The target is the base excision DNA repair protein, HhH-GPD family protein, from Mycobacterium; the sequence shown may be one domain of it.
Target sequence: MWPAGEPDGNELLRRLKGLPGFGEQKARIFLALLGKQYGVTPKGWQVAAGEFGQPGTYLSVADIVDAGSLGQVRSHKRQRKAAAKAEGKAPT
The binder is a nanobody, numbered sequentially along the chain shown rather than by an antibody scheme. Starting design, the first template: QVQLVESGGGLVQPGGRLRLSCAASGFTLSNYYVQWYRQSPGTERELVAAILSPIGFTDYGDSVKGRFTISRDNAKTTVYLEMNSLKPEDTATYYCSARDRYNHYWGRGTQVTVSS

Predicted complex (target, then binder):
Amino acid sequence: MWPAGEPDGNELLRRLKGLPGFGEQKARIFLALLGKQYGVTPKGWQVAAGEFGQPGTYLSVADIVDAGSLGQVRSHKRQRKAAAKAEGKAPT
Amino acid sequence: QVQLVESGGGLVQPGGRLRLSCAASGFTLSNYYVQWYRQSPGTERELVAAILSPIGFTDYGDSVKGRFTISRDNAKTTVYLEMNSLKPEDTATYYCSARDRYNHYWGRGTQVTVSS
Repeated sequence: MWPAGEPDGNELLRRLKGLPGFGEQKARIFLALLGKQYGVTPKGWQVAAGEFGQPGTYLSVADIVDAGSLGQVRSHKRQRKAAAKAEGKAPT
Repeated sequence: QVQLVESGGGLVQPGGRLRLSCAASGFTLSNYYVQWYRQSPGTERELVAAILSPIGFTDYGDSVKGRFTISRDNAKTTVYLEMNSLKPEDTATYYCSARDRYNHYWGRGTQVTVSS
């Protein structure tokens, strides 16, 4: 039985993936953003967000809290974009 | 001081419409995740709608999707819930909440009654 008023982490992920323009990765990042930045922490939200739910990382917008973390996230995104371009994959 | 105040509730006939307001006092809602909930006596609270203003995200409960619209004003001090095609099942106390990483504020609620 769901807690009234909020889905668990997997259900919230499913709802996010149903939105226009939300693929698996964007949905996981947004779930992480809701948990880390807005206190929306339904049961299992960190696991449902995958790598983006891990505390103490700098992988996405969900990890930006100051200029330092912004720089670390930007550096990570540049590295991932360059790696994806070398492999022929779209960056995230 | 800091508070949320809901308004716009009342008695309306089935098929009618209402607009609820959630007004922030002492702060702005620009970086808050704002949600509308509702609760009838003897039931658990139900999430109705949500908005995250910085990125334009909105979402709705299945029972109200297509009938209710959540929005905010340009000054970012008020969030609205436009309620159309109201049904007796929409009768409840409607609550606004605003949350960020550190804070979670609730209003006291406004009553909506849909009855002939």
Every structure and every binding outcome below is computed by prediction; none has been measured.

Trial 1 applies Y32D/F57W/R99P to the template, and computed binding goes down. In the template, F57 in CDR2 sits against target residues L16, L19 and F30, R99 in CDR3 lies against V40, and Y32 in CDR1 makes only slight contact with Y38. With the three replacements, the model no longer settles on a reliable placement, so the new side chains have no contacts to read. A plausible reason is that tryptophan is too bulky for the space phenylalanine fills, but the trial cannot separate this from the other two changes. The template is unchanged.

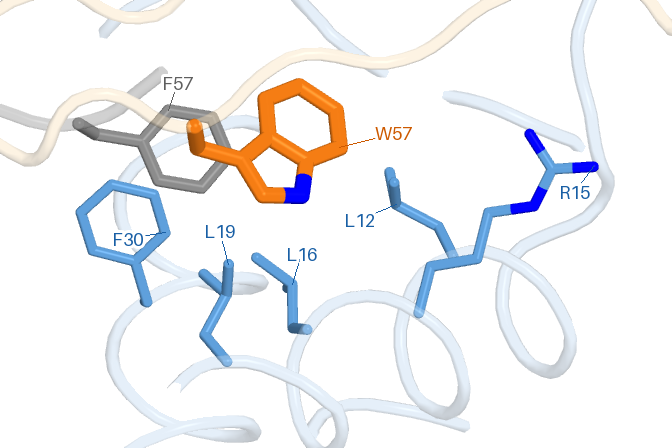
Close-up of F57W near target residues L12, R15, L16, L19 and F30, with the old side chain gray, the new one orange and the target blue. The close-ups each come from a single predicted structure, whose polar contacts are dashed; some don't hold up in repeat predictions, and the text doesn't count them.

Trial 2 introduces Y33F/L52E/R99G, a combination that underperforms the template in silico. Y33 in CDR1 packs against target residues L34, Y38 and V40, while L52 in CDR2 covers F30 and Y38. R99 again starts against V40. The variant has no dependable predicted pose. Glutamate at 52 would bring a negative charge to a largely nonpolar surface, which may contribute, though the three effects are not separated. The template stays as it was.

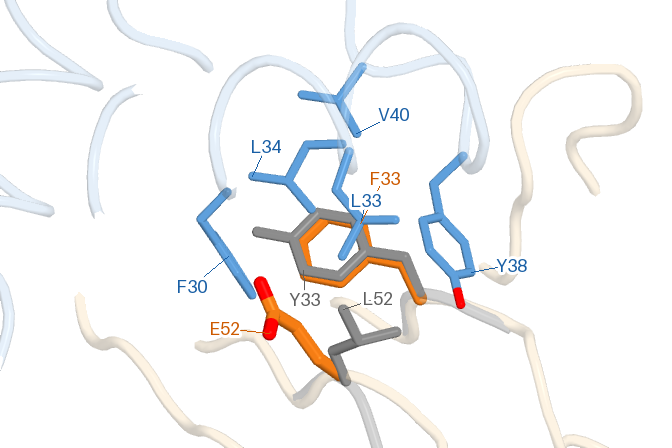
Close-up of Y33F and L52E, with the variant laid onto the earlier design's pose, near target residues F30, L33, L34, Y38 and V40.

Trial 3 combines T28I/P54I/D59N, and the result is a better predicted binder than the template. In CDR2, D59 begins with a salt bridge to target R15; N59 keeps a hydrogen bond to R15 and also packs against P7. Position 28 in CDR1 has no steady target contact before or after, and position 54 in CDR2 only grazes Y38 in both versions. The whole pose shifts: framework residue Q35 gains a hydrogen bond to E6, Y37 packs against P3, and the backbones of L47 and target A4 pair, while F57 loses its contact with F30. The gain may come from this resettling, but no single replacement can claim it. I28, I54 and N59 all enter the template.

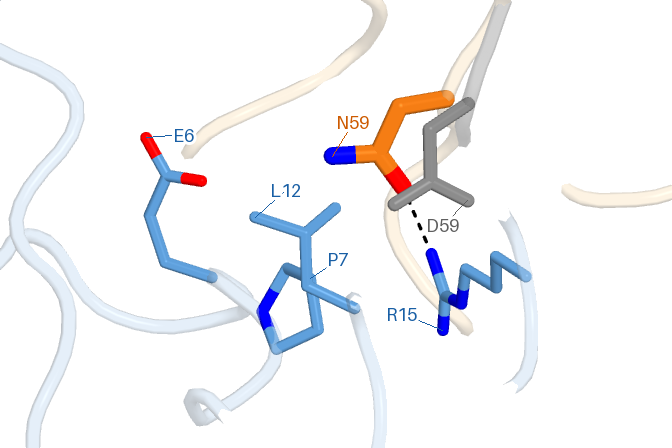
Close-up of D59N, with the old binder laid onto the new pose, near target residues E6, P7, L12 and R15.

Trial 4 makes G56Y/D100N, and computed binding stays about level. G56 in CDR2 lightly meets target L19, whereas Y56 finds no steady partner. In CDR3, D100 has slight contact with Q37 and Y38, and N100 packs more firmly against Y38. At the same time, the neighboring R99 loses its side-chain hydrogen bond to the backbone of Y38. One contact gained against one lost would fit the flat outcome. Neither replacement is carried forward.

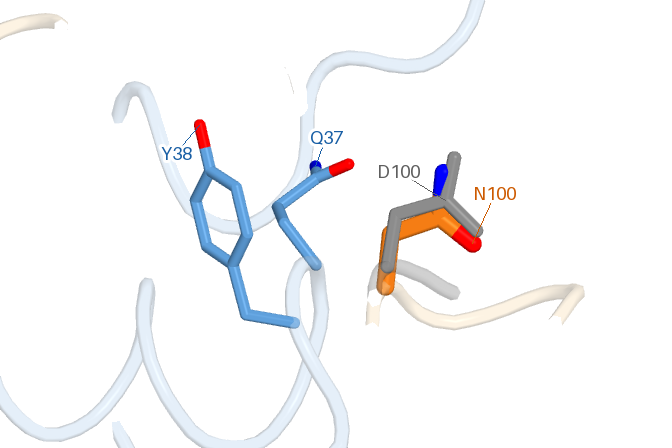
Close-up of D100N near target residues Q37 and Y38.

Trial 5 makes one replacement, L52W, which is computed to be favorable. L52 in the template packs against target Y38 alone; W52 reaches F30, L33, L34 and Y38. I55, also in CDR2, picks up L19 and F22, and the backbone of R45 pairs with that of A4. There are costs: Q35 and Y37 lose hydrogen bonds to E6, and R101 loses its backbone pairing with Q37. The likely reason for the net gain is size and aromaticity, since a large ring system can cover more of this greasy surface than leucine can. As the only change, L52W earns the credit, and W52 joins the template.

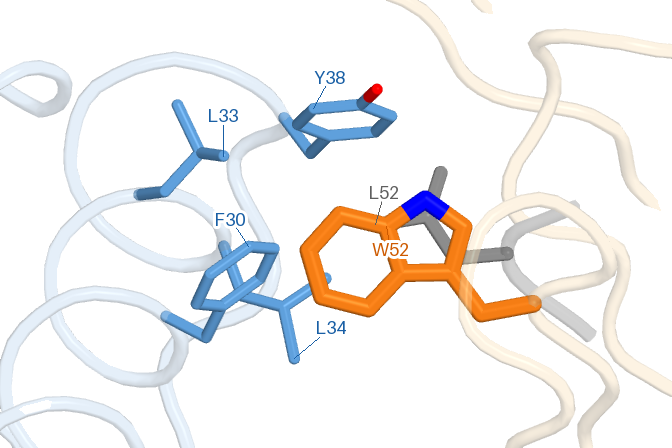
Close-up of L52W near target residues F30, L33, L34 and Y38.

Trial 6 trims two CDR2 side chains with I55V/F57L, and computed binding goes down sharply. In the template, I55 packs against target residues L19, F22 and F30, and F57 against L12, R15, L16 and L19. The variant yields no pose that can be trusted. Both new residues are still nonpolar, so polarity is not the problem; lost bulk, and at 57 a lost aromatic ring, is the more likely one. The two contributions remain tangled. The template keeps I55 and F57.

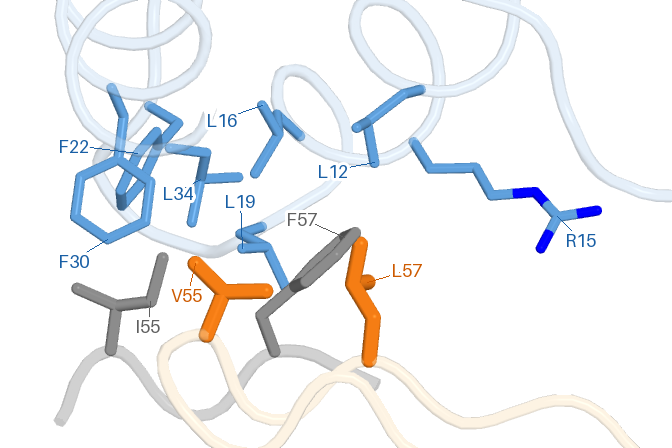
Close-up of F57L and I55V near target residues L12, R15, L16, L19, F22, F30 and L34.

Trial 7 installs Y33R/I54V/R101N, and the product is a far poorer predicted binder. Y33 packs against target residues L34, Y38 and V40, I54 brushes Y38, and R101 in CDR3 packs against Q37 and V65 while its side chain hydrogen-bonds to the backbone of V65. None of this survives in a confident model. Arginine at 33 would place a positive charge beside the nonpolar L34 and V40, and asparagine at 101 is shorter than arginine, so either could be responsible. The template does not change.

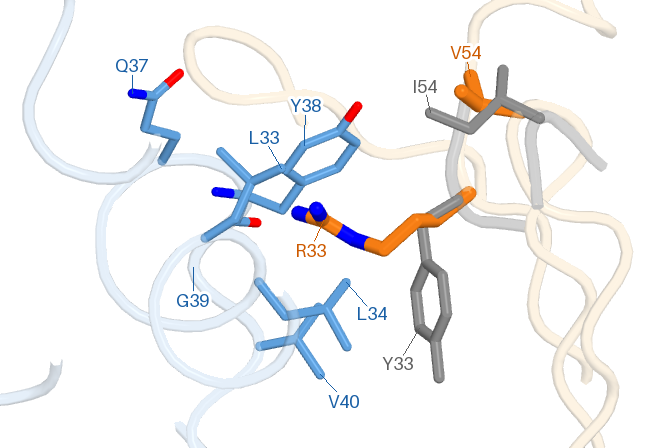
Close-up of Y33R and I54V, with the variant laid onto the earlier design's pose, near target residues L33, L34, Q37, Y38, G39 and V40.

Trial 8 pairs W52L with D100Q, and the pair is predicted to be very harmful. L52 keeps only Y38 of the four target residues that W52 covers, giving up F30, L33 and L34. Nearby, I55 loses L19 and F22, and F57 loses R15. R101 regains its backbone pairing with Q37, which evidently does not compensate. Q100 touches Q37 and Y38 as slightly as D100 does. The shrinking contact around position 52 is the mirror image of trial 5, so W52L probably accounts for part of the drop, but the share due to D100Q is unknown. W52 and D100 stay.

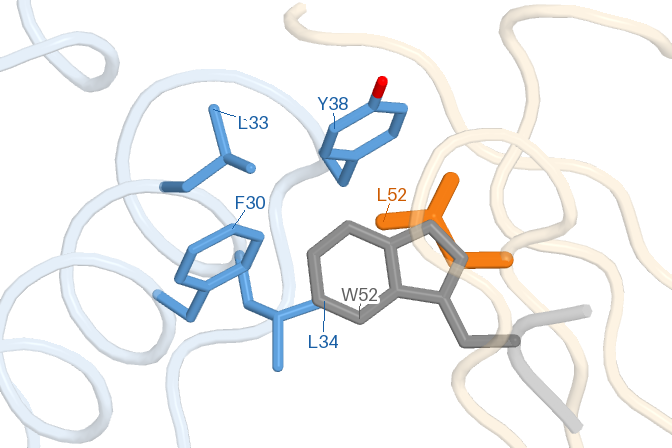
Close-up of W52L near target residues F30, L33, L34 and Y38.

Trial 9 changes three CDR2 positions with W52I/F57Y/N59G, and the variant falls far behind the template in silico. W52 packs against target residues F30, L33, L34 and Y38; F57 against L12, R15, L16 and L19; N59 hydrogen-bonds to R15. With all three replaced, no reliable pose emerges. Isoleucine lacks tryptophan's broad ring system, tyrosine adds a polar hydroxyl to a mostly nonpolar site, and glycine has no side chain with which to hold R15. Any of these could matter, and the trial does not rank them. The template is retained.

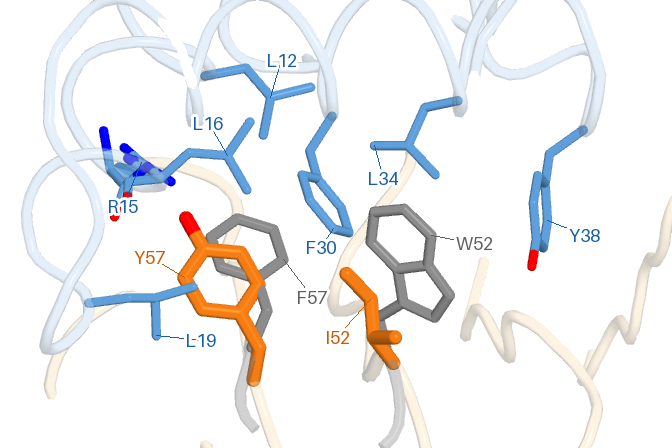
Close-up of F57Y and W52I, with the variant laid onto the earlier design's pose, near target residues L12, R15, L16, L19, F30, L34 and Y38.

Trial 10 isolates Y33F, and computed binding goes down. The replacement removes one hydroxyl group and keeps the ring, and F33 still packs against target residues L34, Y38 and V40. The recorded difference lies elsewhere, where L47 loses its backbone pairing with A4. The hydroxyl may therefore be worth something at this position, but the contacts show no hydrogen bond from it and do not really explain the loss. Y33 remains in the template.

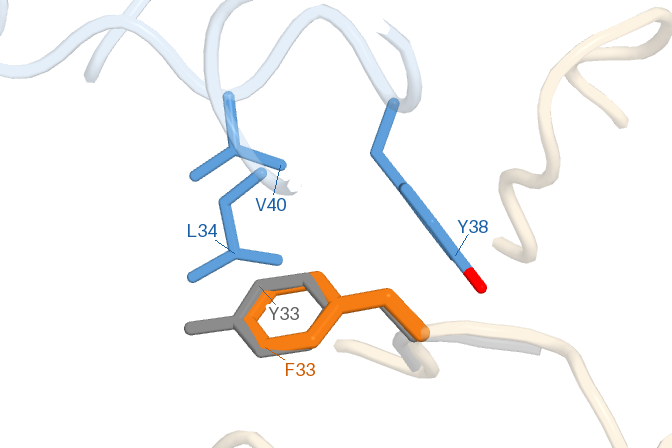
Close-up of Y33F near target residues L34, Y38 and V40.

Trial 11 brings in N59W/R101S, and the combination is computed to be strongly unfavorable. N59 starts with a hydrogen bond to target R15. R101 starts packed against Q37 and V65, with its side chain bonded to the backbone of V65. The variant's pose is not dependable. Serine is much shorter than arginine and uncharged, so it may fail to reach the same partners, while tryptophan is far larger than asparagine; the trial cannot divide the blame. Both template residues stay.

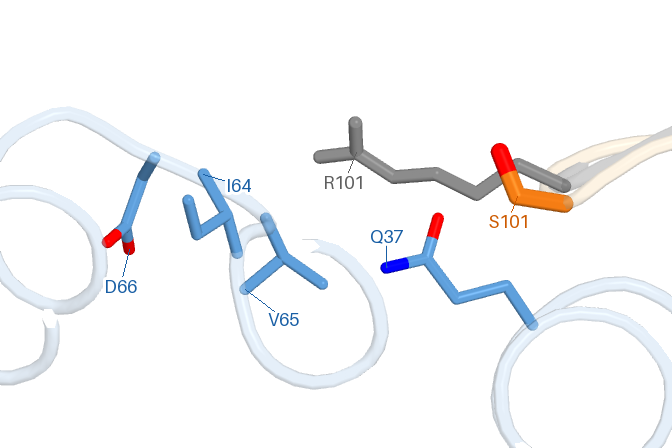
Close-up of R101S, with the variant laid onto the earlier design's pose, near target residues Q37, I64, V65 and D66.

Trial 12 makes I28A/I54P/N59D, and the outcome is a poorer predicted binder. Yet contacts are gained: D59 packs against target R15 and forms a salt bridge with it, Y37 hydrogen-bonds to E6, R99 packs against V40, and the backbones of R101 and Q37 pair. On the other side of the ledger, P54 loses the slight touch on Y38 that I54 has, and position 28 has no steady contact in either version. The contacts do not explain the drop, and the bundle does not show which replacement causes it. The template goes on with I28, I54 and N59.

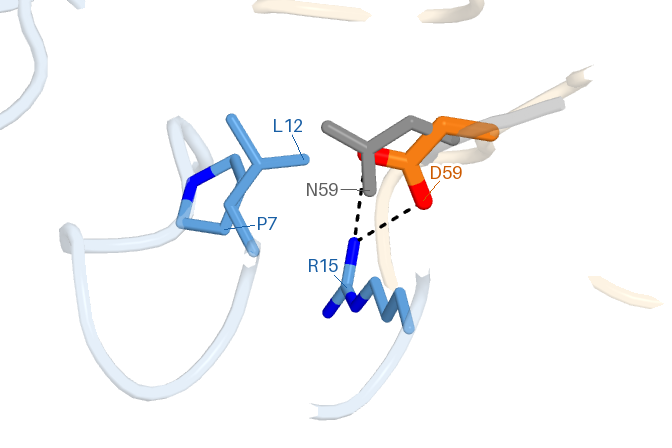
Close-up of N59D near target residues P7, L12 and R15.

Trial 13 applies W52E/I55L/R101V, and computed binding falls steeply. W52 and I55 together cover target residues L19, F22, F30, L33, L34 and Y38, and R101 holds Q37 and V65. No trustworthy pose results. Glutamate puts a charge where an aromatic ring lies among nonpolar side chains, and valine cannot form arginine's side-chain hydrogen bond to V65; I55L is a subtler change of shape. These are candidate reasons, not separated ones. The template stands.

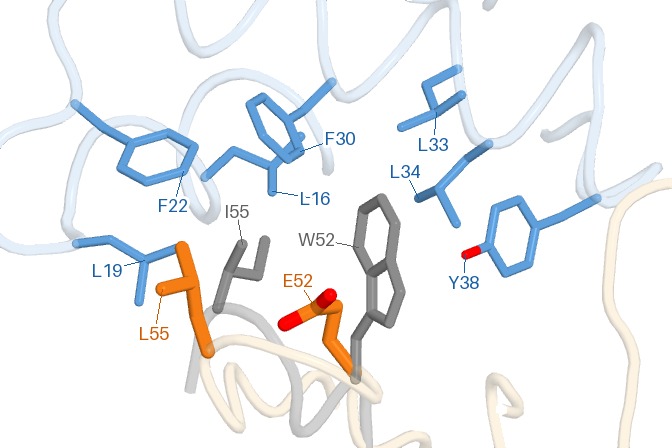
Close-up of W52E and I55L, with the variant laid onto the earlier design's pose, near target residues L16, L19, F22, F30, L33, L34 and Y38.

Trial 14 tests Y33I/I54V, which is predicted to be very harmful. Y33 packs against target residues L34, Y38 and V40, and I54 grazes Y38; the variant gives no confident arrangement. Isoleucine is nonpolar like much of its surroundings, but it lacks both the ring and the hydroxyl of tyrosine. That is the likelier source of trouble, since I54V is a small change at a lightly used position, though the pair is not resolved. Y33 and I54 remain.

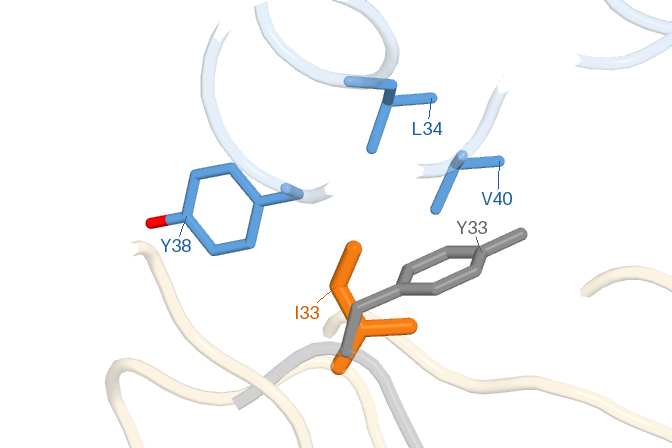
Close-up of Y33I near target residues L34, Y38 and V40.

Trial 15 joins N31E with N59D, and the variant outperforms the template in silico. E31 in CDR1 touches target Y38 as lightly as N31 does. D59 replaces a hydrogen bond to R15 with a salt bridge and packs against the same residue. Opposite charges offer a simple reason for a gain at 59, but N31E comes along with it and may contribute. The same N59D appears in trial 12's weaker variant, so it does not guarantee improvement in every combination. E31 and D59 enter the template.

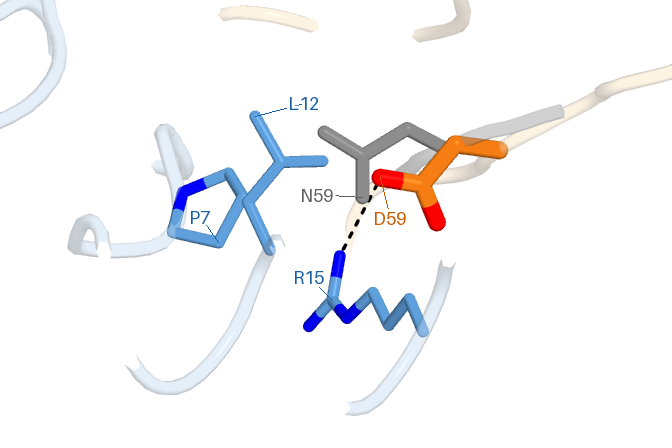
Close-up of N59D near target residues P7, L12 and R15.

Trial 16 alters CDR3 with R99H/D100Q, and the result is a much poorer predicted binder. R99 uses its side chain to hydrogen-bond to the backbone of target G39; H99 loses that bond and packs against V40 instead. Q100 keeps the same slight contact with Q37 and Y38 as D100, and H104 newly packs against Y38. The lost hydrogen bond may weigh more than the added packing, but D100Q cannot be excluded. The template keeps R99 and D100.

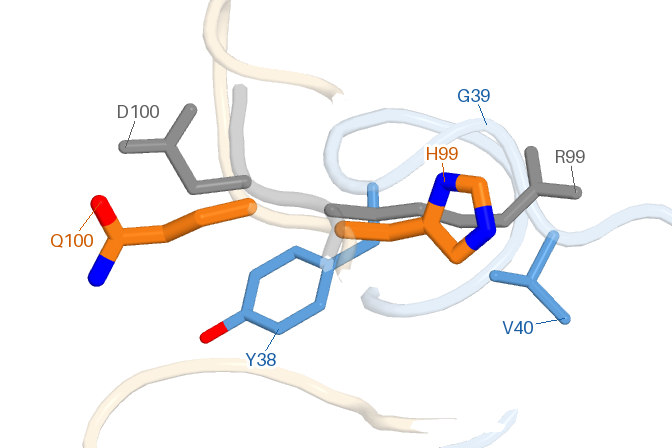
Close-up of R99H and D100Q near target residues Y38, G39 and V40.

The overall best is the variant from trial 15. It differs from the start by T28I/N31E/L52W/P54I, with position 59 back to its original aspartate. It is computed to be a far better binder than the start, and its modelled interface carries moderate confidence.
Final design: QVQLVESGGGLVQPGGRLRLSCAASGFILSEYYVQWYRQSPGTERELVAAIWSIIGFTDYGDSVKGRFTISRDNAKTTVYLEMNSLKPEDTATYYCSARDRYNHYWGRGTQVTVSS

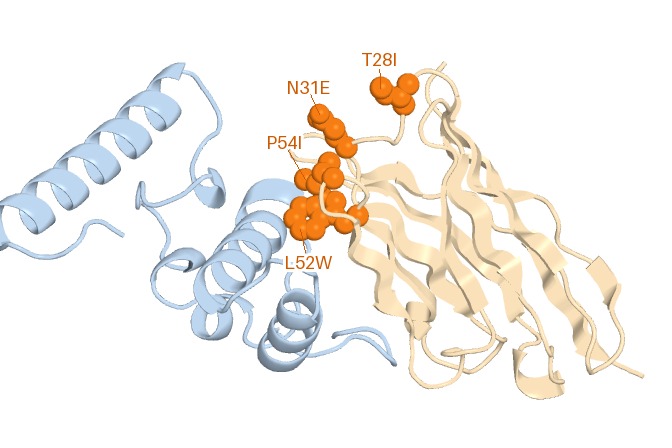
The whole final complex, with the target pale blue, the binder pale orange and the side chains that differ from the start shown as orange spheres.

The predictions favor a binder that lays a broad, mostly nonpolar surface over the target's L12, L16, L19, F22, F30, L33, L34 and Y38. Position 52 has the clearest lesson: tryptophan beats leucine when tested alone, and the variants with leucine, isoleucine or glutamate in its place all score worse, though each carries other changes. Position 33 favors tyrosine; even phenylalanine costs something by itself, and arginine or isoleucine appears only in much weaker combinations. Isoleucine at 55 and phenylalanine at 57 look worth keeping, because every bundle that replaces either one is predicted to do worse.

Around this surface, polar contacts appear to help. An acid at 59 suits the target's R15, although asparagine also works there and the benefit of aspartate is never isolated. Arginine at 101 reaches Q37 and V65, and every combination that removes it does far worse; arginine at 99 is likewise best left alone, with the same caution about bundled changes. What to avoid, on this evidence, is charge at 33 or acid at 52, smaller side chains at 52 and 57, and the loss of the CDR3 arginines. The contributions of I28, E31 and I54 remain open, since they touch the target little or not at all and were never tested alone.